Nanobody variants against a DUF1033 family protein

The chemical problem at this site is that greasy and charged groups sit side by side. The target, a DUF1033 family protein from Bacillales, presents tryptophans, phenylalanines and aliphatic side chains among aspartates and glutamates. Covering nonpolar surface is generally favorable, but taking water away from a carboxylate costs energy unless something replaces it.

The target sequence is: MYEIIYMRADYEPWWQFEGWEEHIQERKVFDCEKSAEAGLSELISRFRQECEHEAEKDGKFWAFWNVKEVCYCEDCAEDLQLFHGLIVMKDGKPHPFSKK

The starting nanobody is: QVQLQESGGGLVQPGGSLRLSCAASGFTSSITKMYWVRQAPGEGREWVSVIRVKTGGTYYADSVKGRFTIARDNVKNTLYLLMDSLKSDDTAVYYCAAFVLPRSLGEEGYHWGQGTQVTVSS

Modelled complex:
């Protein structure tokens, strides 16, 4: 079972600090790998249109951000950089799609 | 401008230890996270560890968890990586990186040091 996670946090999605699941904004579930790939491609394309910067890790994590978008960190008592994070999940774990 | 200077790399035998340092200078009050990232010959970069500056929260790649410790001296603005039980697989150039808050043009985002070589070999 494949899922694409969209999260919003003050850190890149690949760090997965304790409690990272609280930052999940959207979870899309897919029956097969091909539909999940299409869903991911659509989300990547949308964030590329909306965001100035991006980074990718291991084919399973994407981070997108704009320098003007910040989020408040209560523990820090200040605004931090907002990252829009995408994660490819298979069976509850970050996992890349199969190579073709 | 934030500037990062790594030091402490060198040649060490398997099972040995090293401490890497990264001195940060410039507008360091804008740094929100600091990282260690390594790159072995012919490979991509591996994100080794991160520390959140304000809270002290840390994370480690599975490959180094239990062997490496990231720490930061807030007064000196110096980042450390304490490496124990070193293996040949740890051979790489180790980069210090910092993420800067978007406070002024040209300073936001990732800032990278030049790297320090760590070689684990008998």

All structures and binding effects here are computed, so treat them as plausible estimates that have not been measured. Each design is compared with the parent, meaning the best sequence up to that point, and mutations are always in the binder.

The F99I variant's predicted grip on the target is looser than the parent's. In the starting binder, F99 in CDR3 rests against target Q81 and F83, whereas the isoleucine version cannot be placed reliably on the target. A branched aliphatic group is probably a poor substitute for a flat ring next to another phenylalanine. The parent keeps F99.

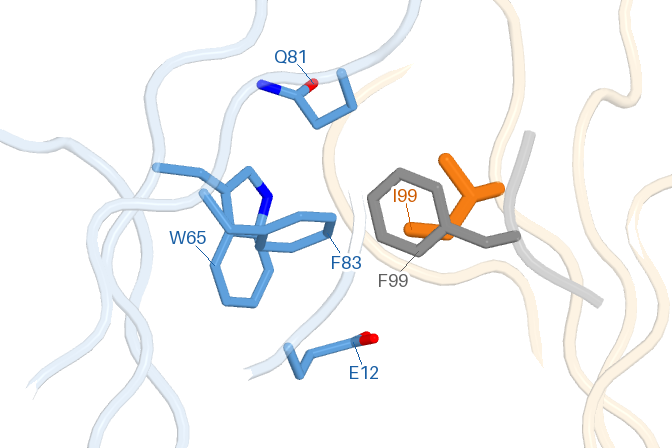
F99I is shown with the old side chain in gray, the new one in orange, and target E12, W65, Q81 and F83 in blue. Dashes in these pictures mark polar contacts in a single prediction; the text follows the consensus of the predictions, so the two can differ.

Variant P102L is predicted to preserve affinity. The CDR3 proline touches target V67, while leucine finds no consistent partner. That contact seems to be worth little, and a larger hydrophobic group adds nothing, so the parent is unchanged.

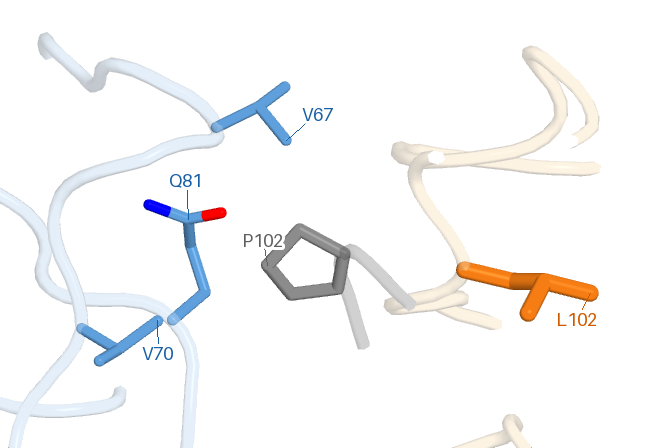
P102L is shown near target V67, V70 and Q81.

Let's talk about L101F, which leaves modelled binding about where it was. Binder L101 in CDR3 lies against target L80, and phenylalanine extends to V70, D79 and Q81 as well. Meanwhile, binder P102 loses its contact with target V67. The gains and losses may cancel, a reminder that touching more residues need not improve a design. Leucine stays.

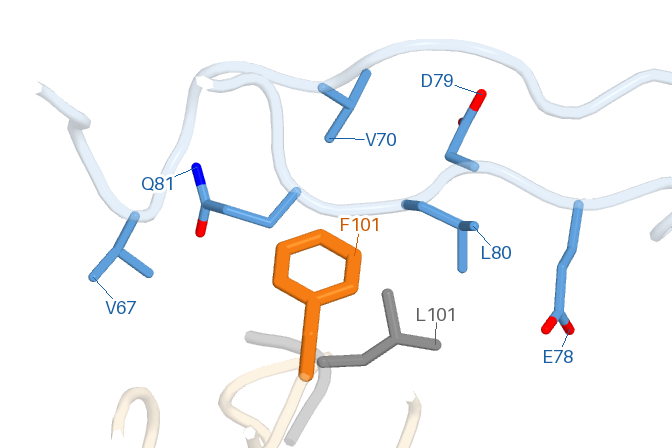
L101F is shown with target V67, V70, E78, D79, L80 and Q81.

With E108A, the expected grip is tighter than before. This CDR3 position contacts target V67 whether it holds glutamate or alanine, so the partner is the same and only the chemistry differs. A methyl group likely suits a valine neighbor better than a carboxylate does, and shedding negative charge may also help on an acidic site. E108A becomes the parent.

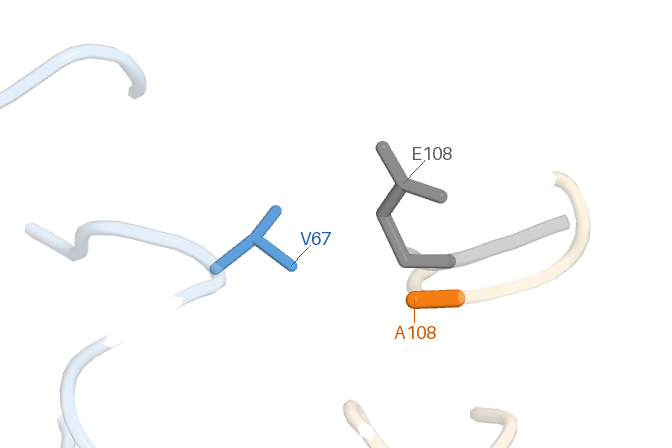
E108A is shown beside target V67.

Variant Y110F comes out as strongly affinity-lowering in the prediction. Binder Y110 in CDR3 hydrogen bonds to target E12 and leans on both E12 and W65. With phenylalanine, no dependable binding arrangement emerges. Since the mutation removes only the hydroxyl, the natural inference is that the target carboxylate needs this donor when the binder covers it. Y110 is retained.

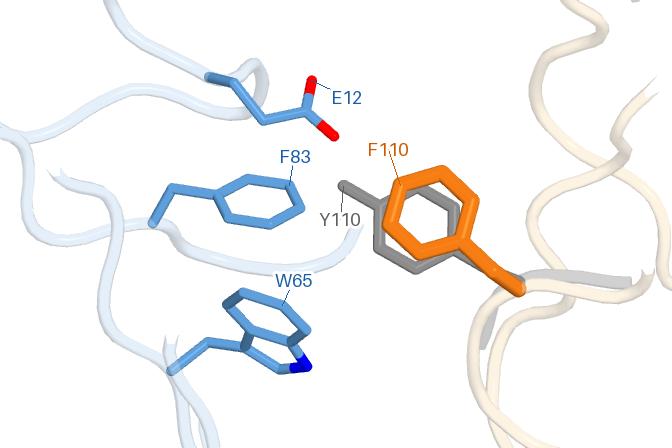
Y110F is shown with target E12, W65 and F83.

Consider F99L, which hurts predicted binding. The parent's ring meets target Q81 and F83, but the leucine variant's position on the target is uncertain. Leucine branches farther from the backbone than isoleucine and still falls short, suggesting that hydrophobicity without the ring's shape is insufficient. The mutation is dropped.

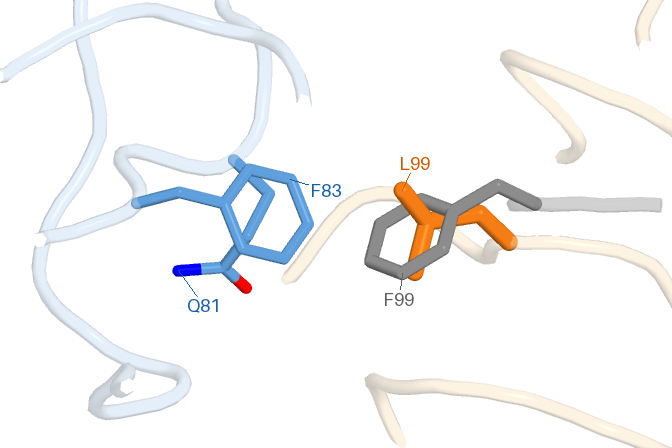
F99L is shown next to target Q81 and F83.

The F99P variant's computed hold is far looser than the parent's. There is no trustworthy model of this complex, so the reason has to come from general chemistry. Proline has little reach toward target Q81 and F83, and it also removes a backbone NH and restricts the chain near the start of CDR3. The parent stands.

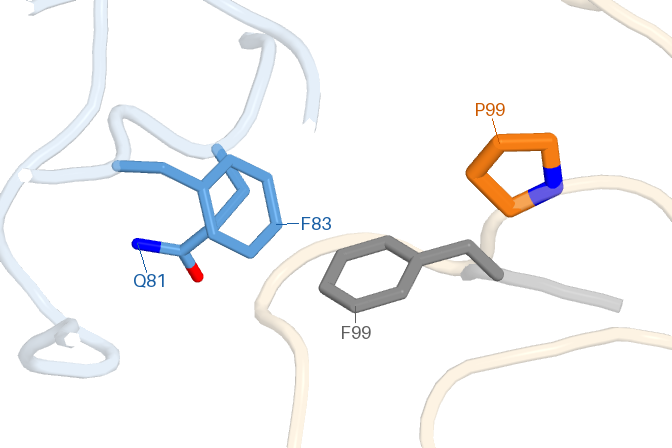
F99P is shown with target Q81 and F83.

Variant Y59F is modelled as affinity-preserving. In the current parent, Y59 in CDR2 touches target F17, and phenylalanine there contacts W15 and Q16 too. The wider footprint brings no clear benefit, so tyrosine stays. Compare this with binder Y110: the same chemical deletion appears harmless where the hydroxyl has no hydrogen bond to the target.

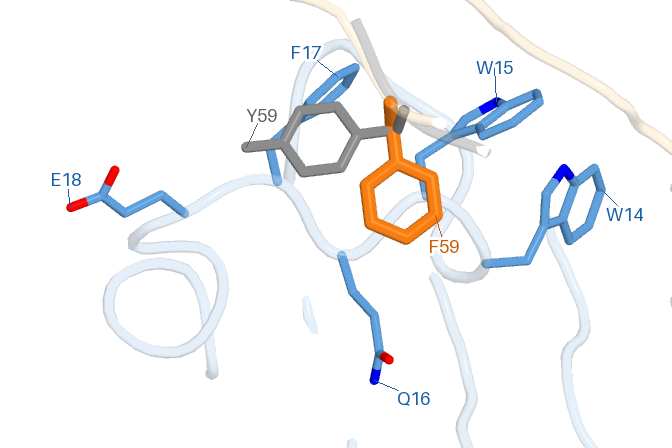
Y59F is shown alongside target W14, W15, Q16, F17 and E18.

Now take F99K, which badly hurts predicted binding. The ring that sits against target Q81 and F83 becomes a flexible, charged chain, and the binder no longer settles into a credible position. Although the target is acidic, this particular spot probably asks lysine to give up water without adequate compensation. F99 remains.

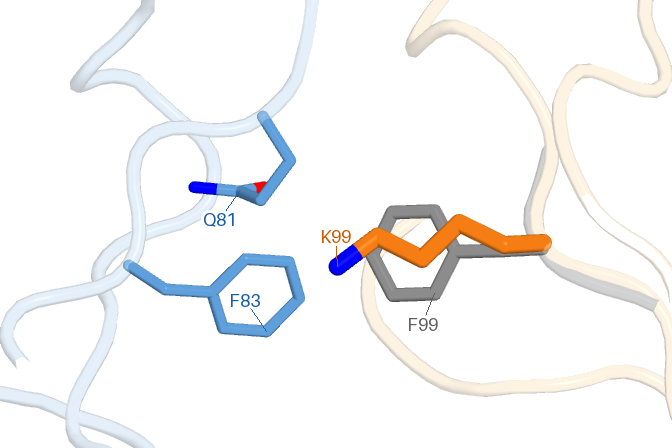
F99K is laid onto the earlier design's pose, with target Q81 and F83 drawn.

The V50Y variant is expected to grip more loosely than the parent. Binder V50 in CDR2 nestles against target W15 and F17, while the tyrosine variant has no well-defined placement. Aromatic neighbors do not guarantee room for another ring, and this space may simply fit a compact side chain better. Valine is kept.

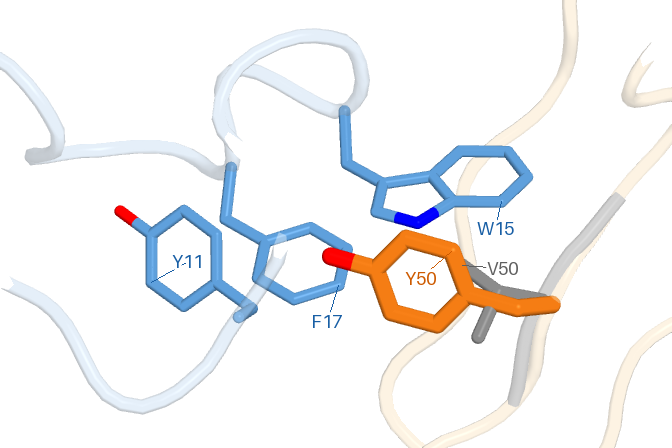
V50Y is superimposed on the earlier design's pose, near target Y11, W15 and F17.

Variant R103H is predicted to lower affinity. Neither the parent's arginine nor the histidine makes a persistent target contact from this CDR3 position, so the contacts do not explain the result. Weaker long-range attraction to the acidic surface is one possibility, since histidine is mostly uncharged at neutral pH. Arginine stays.

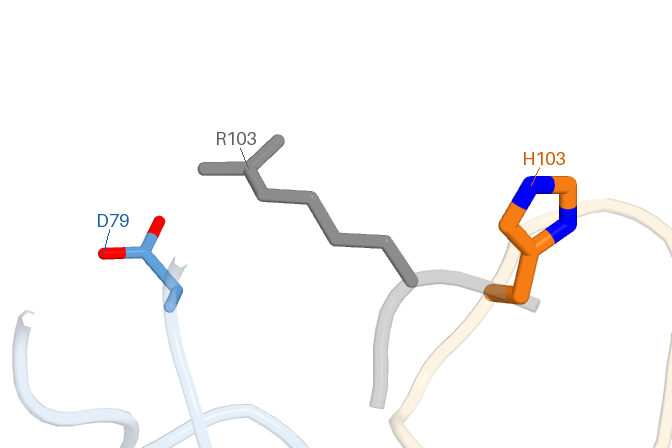
R103H is shown with target D79.

Let's look at T55S, which helps modelled binding. T55 in CDR2 touches target D75 in the starting design, but has no stable contact in the current parent. Serine sits against target C76. Losing the methyl group while keeping the hydroxyl may let this part of the loop approach more comfortably. The parent is now E108A+T55S.

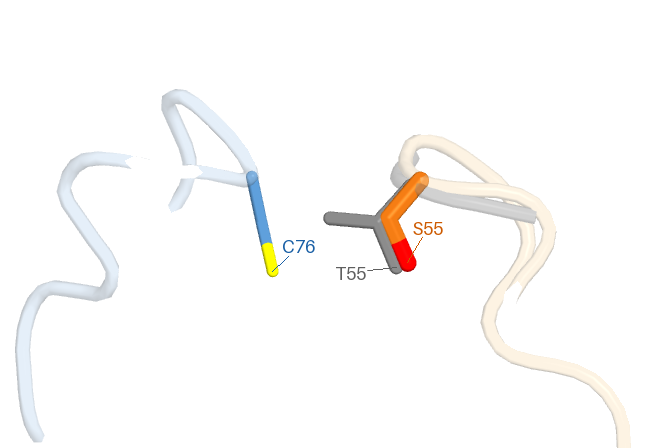
T55S is shown beside target C76, with the old binder laid onto the new pose.

The K33G variant's predicted grip is much looser than before. Binder K33 in CDR1 hydrogen bonds to the backbone of target D10, and with glycine the complex cannot be modelled with confidence. Glycine removes the entire side chain, including its positive charge, and makes the backbone more flexible. Any of these could contribute, and lysine is retained.

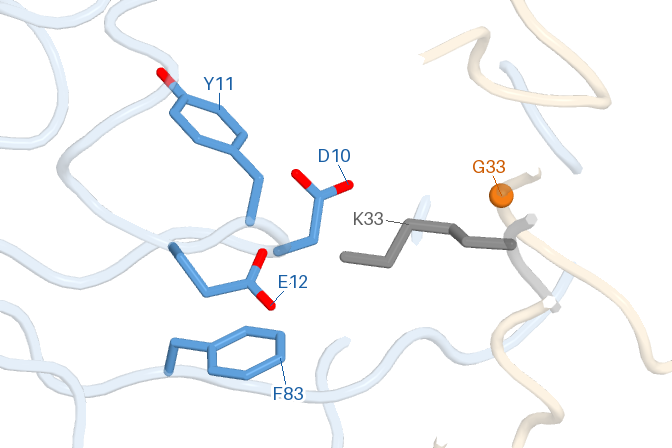
K33G is shown with target D10, Y11, E12 and F83.

Variant P102N is computed to be strongly affinity-enhancing. The proline has no lasting target contact in this parent, and asparagine only grazes target V67. The larger changes are elsewhere in CDR3: binder L101 gains contact with target Q81, binder R103 forms a salt bridge with target D79, and binder A108 makes a backbone hydrogen bond to target W65.

Asparagine seems to favor a loop shape that brings its neighbors into play. Removing proline may not be the whole explanation, because leucine makes no real difference here, albeit in an earlier parent. E108A+T55S+P102N is carried forward.

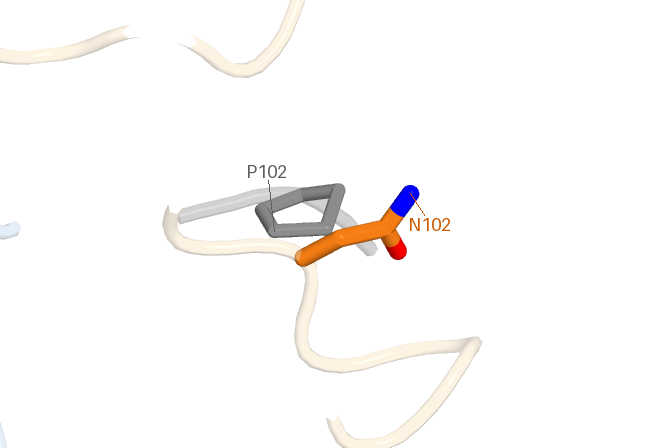
P102N is shown with no target residue close enough to be drawn.

Next is F99Y, which greatly hurts expected binding. In this parent, F99 contacts target W65 as well as Q81 and F83, yet adding a hydroxyl leaves the binder without a convincing fit. The extra oxygen may be crowded, or buried without a hydrogen bond partner. Together with the other substitutions here, this suggests a need for an unadorned phenyl ring, which the parent keeps.

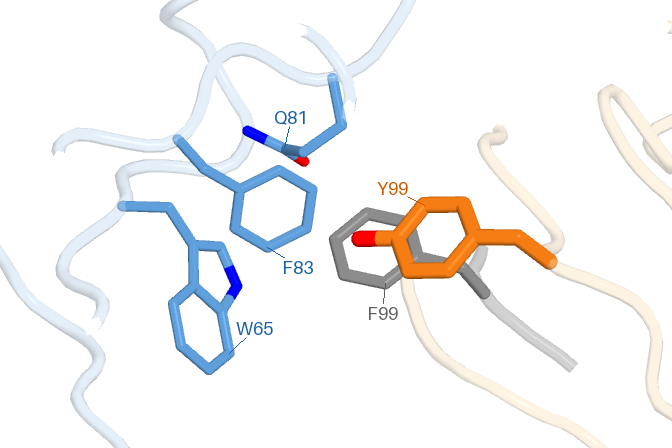
F99Y is shown among target W65, Q81 and F83.

The G106S variant's modelled hold is far looser than the parent's. Glycine in CDR3 just brushes target V67, and serine has no regular contact. Binder L101 picks up target D79, but the backbone hydrogen bond between binder A108 and target W65 disappears. Glycine can adopt backbone angles that are costly for other residues, so serine plausibly distorts the loop. G106 stays.

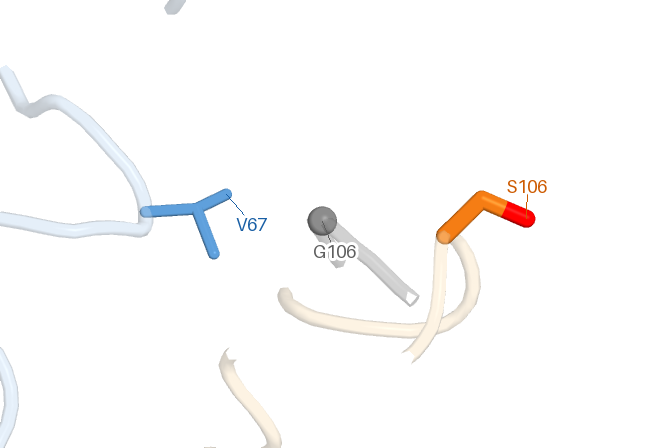
G106S is shown near target V67.

Variant Y35G is predicted to lower affinity sharply. Binder Y35 in CDR1 hydrogen bonds to target E12 and lies against E12 and W15, none of which glycine maintains. The effects spread: binder T32 loses target L80, binder K33 loses the target D10 backbone, and binder framework residue W47 loses target W14.

Binder K33 instead forms a salt bridge with target E12, and binder R52 gains contact with target Y11 and F17, but these do not make up the difference. The tyrosine probably helps seat the whole binding face, and it is kept.

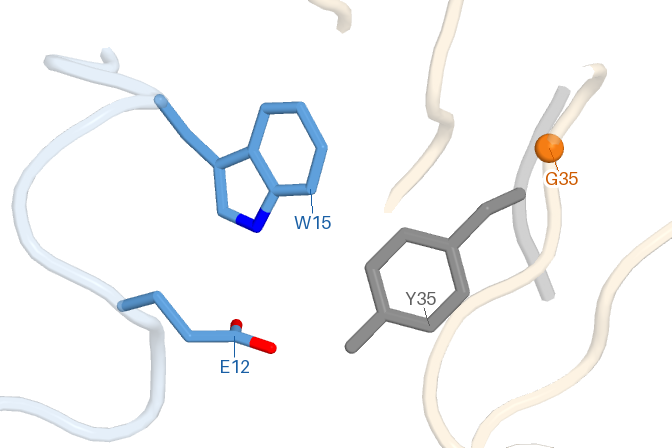
Y35G is shown with target E12 and W15.

The best design overall is T55S+P102N+E108A, with far better predicted binding than the start and a confidently modelled interface.

Its sequence is: QVQLQESGGGLVQPGGSLRLSCAASGFTSSITKMYWVRQAPGEGREWVSVIRVKSGGTYYADSVKGRFTIARDNVKNTLYLLMDSLKSDDTAVYYCAAFVLNRSLGEAGYHWGQGTQVTVSS

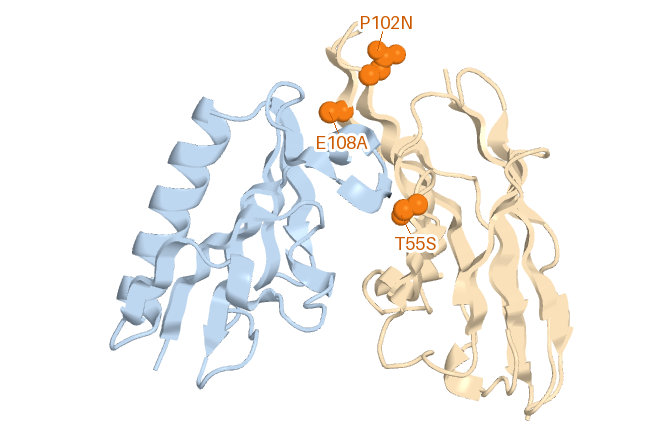
The whole final complex is shown with the target in pale blue, the binder in pale orange, and the side chains changed by T55S+P102N+E108A as orange spheres.

So what does this target want? The predictions favor a core of binder tyrosines at 35 and 110, both hydrogen bonding to target E12, with lysine at 33 reaching the target D10 backbone. They favor phenylalanine at binder position 99, against target W65, Q81 and F83, and a compact valine at 50 beside target W15. Around this core, binder W47 covers target W14 and W15, while binder R52 and K54 form salt bridges with target D10 and E78 respectively, although no mutation tests those positions.

Elsewhere, the predictions favor small residues and a suitable CDR3 shape: binder serine at 55 by target D75 and C76, alanine at 108 by target V67, asparagine at 102, glycine at 106, and arginine at 103 to pair with target D79. Binder positions 59 and 101 accept phenylalanine without a clear gain. The changes to avoid, on these predictions, are removing the groups that hydrogen bond to target E12 or the D10 backbone, putting a bulky ring at binder position 50, restoring the acid at 108, giving 106 a side chain, and replacing F99, even with something as similar as tyrosine.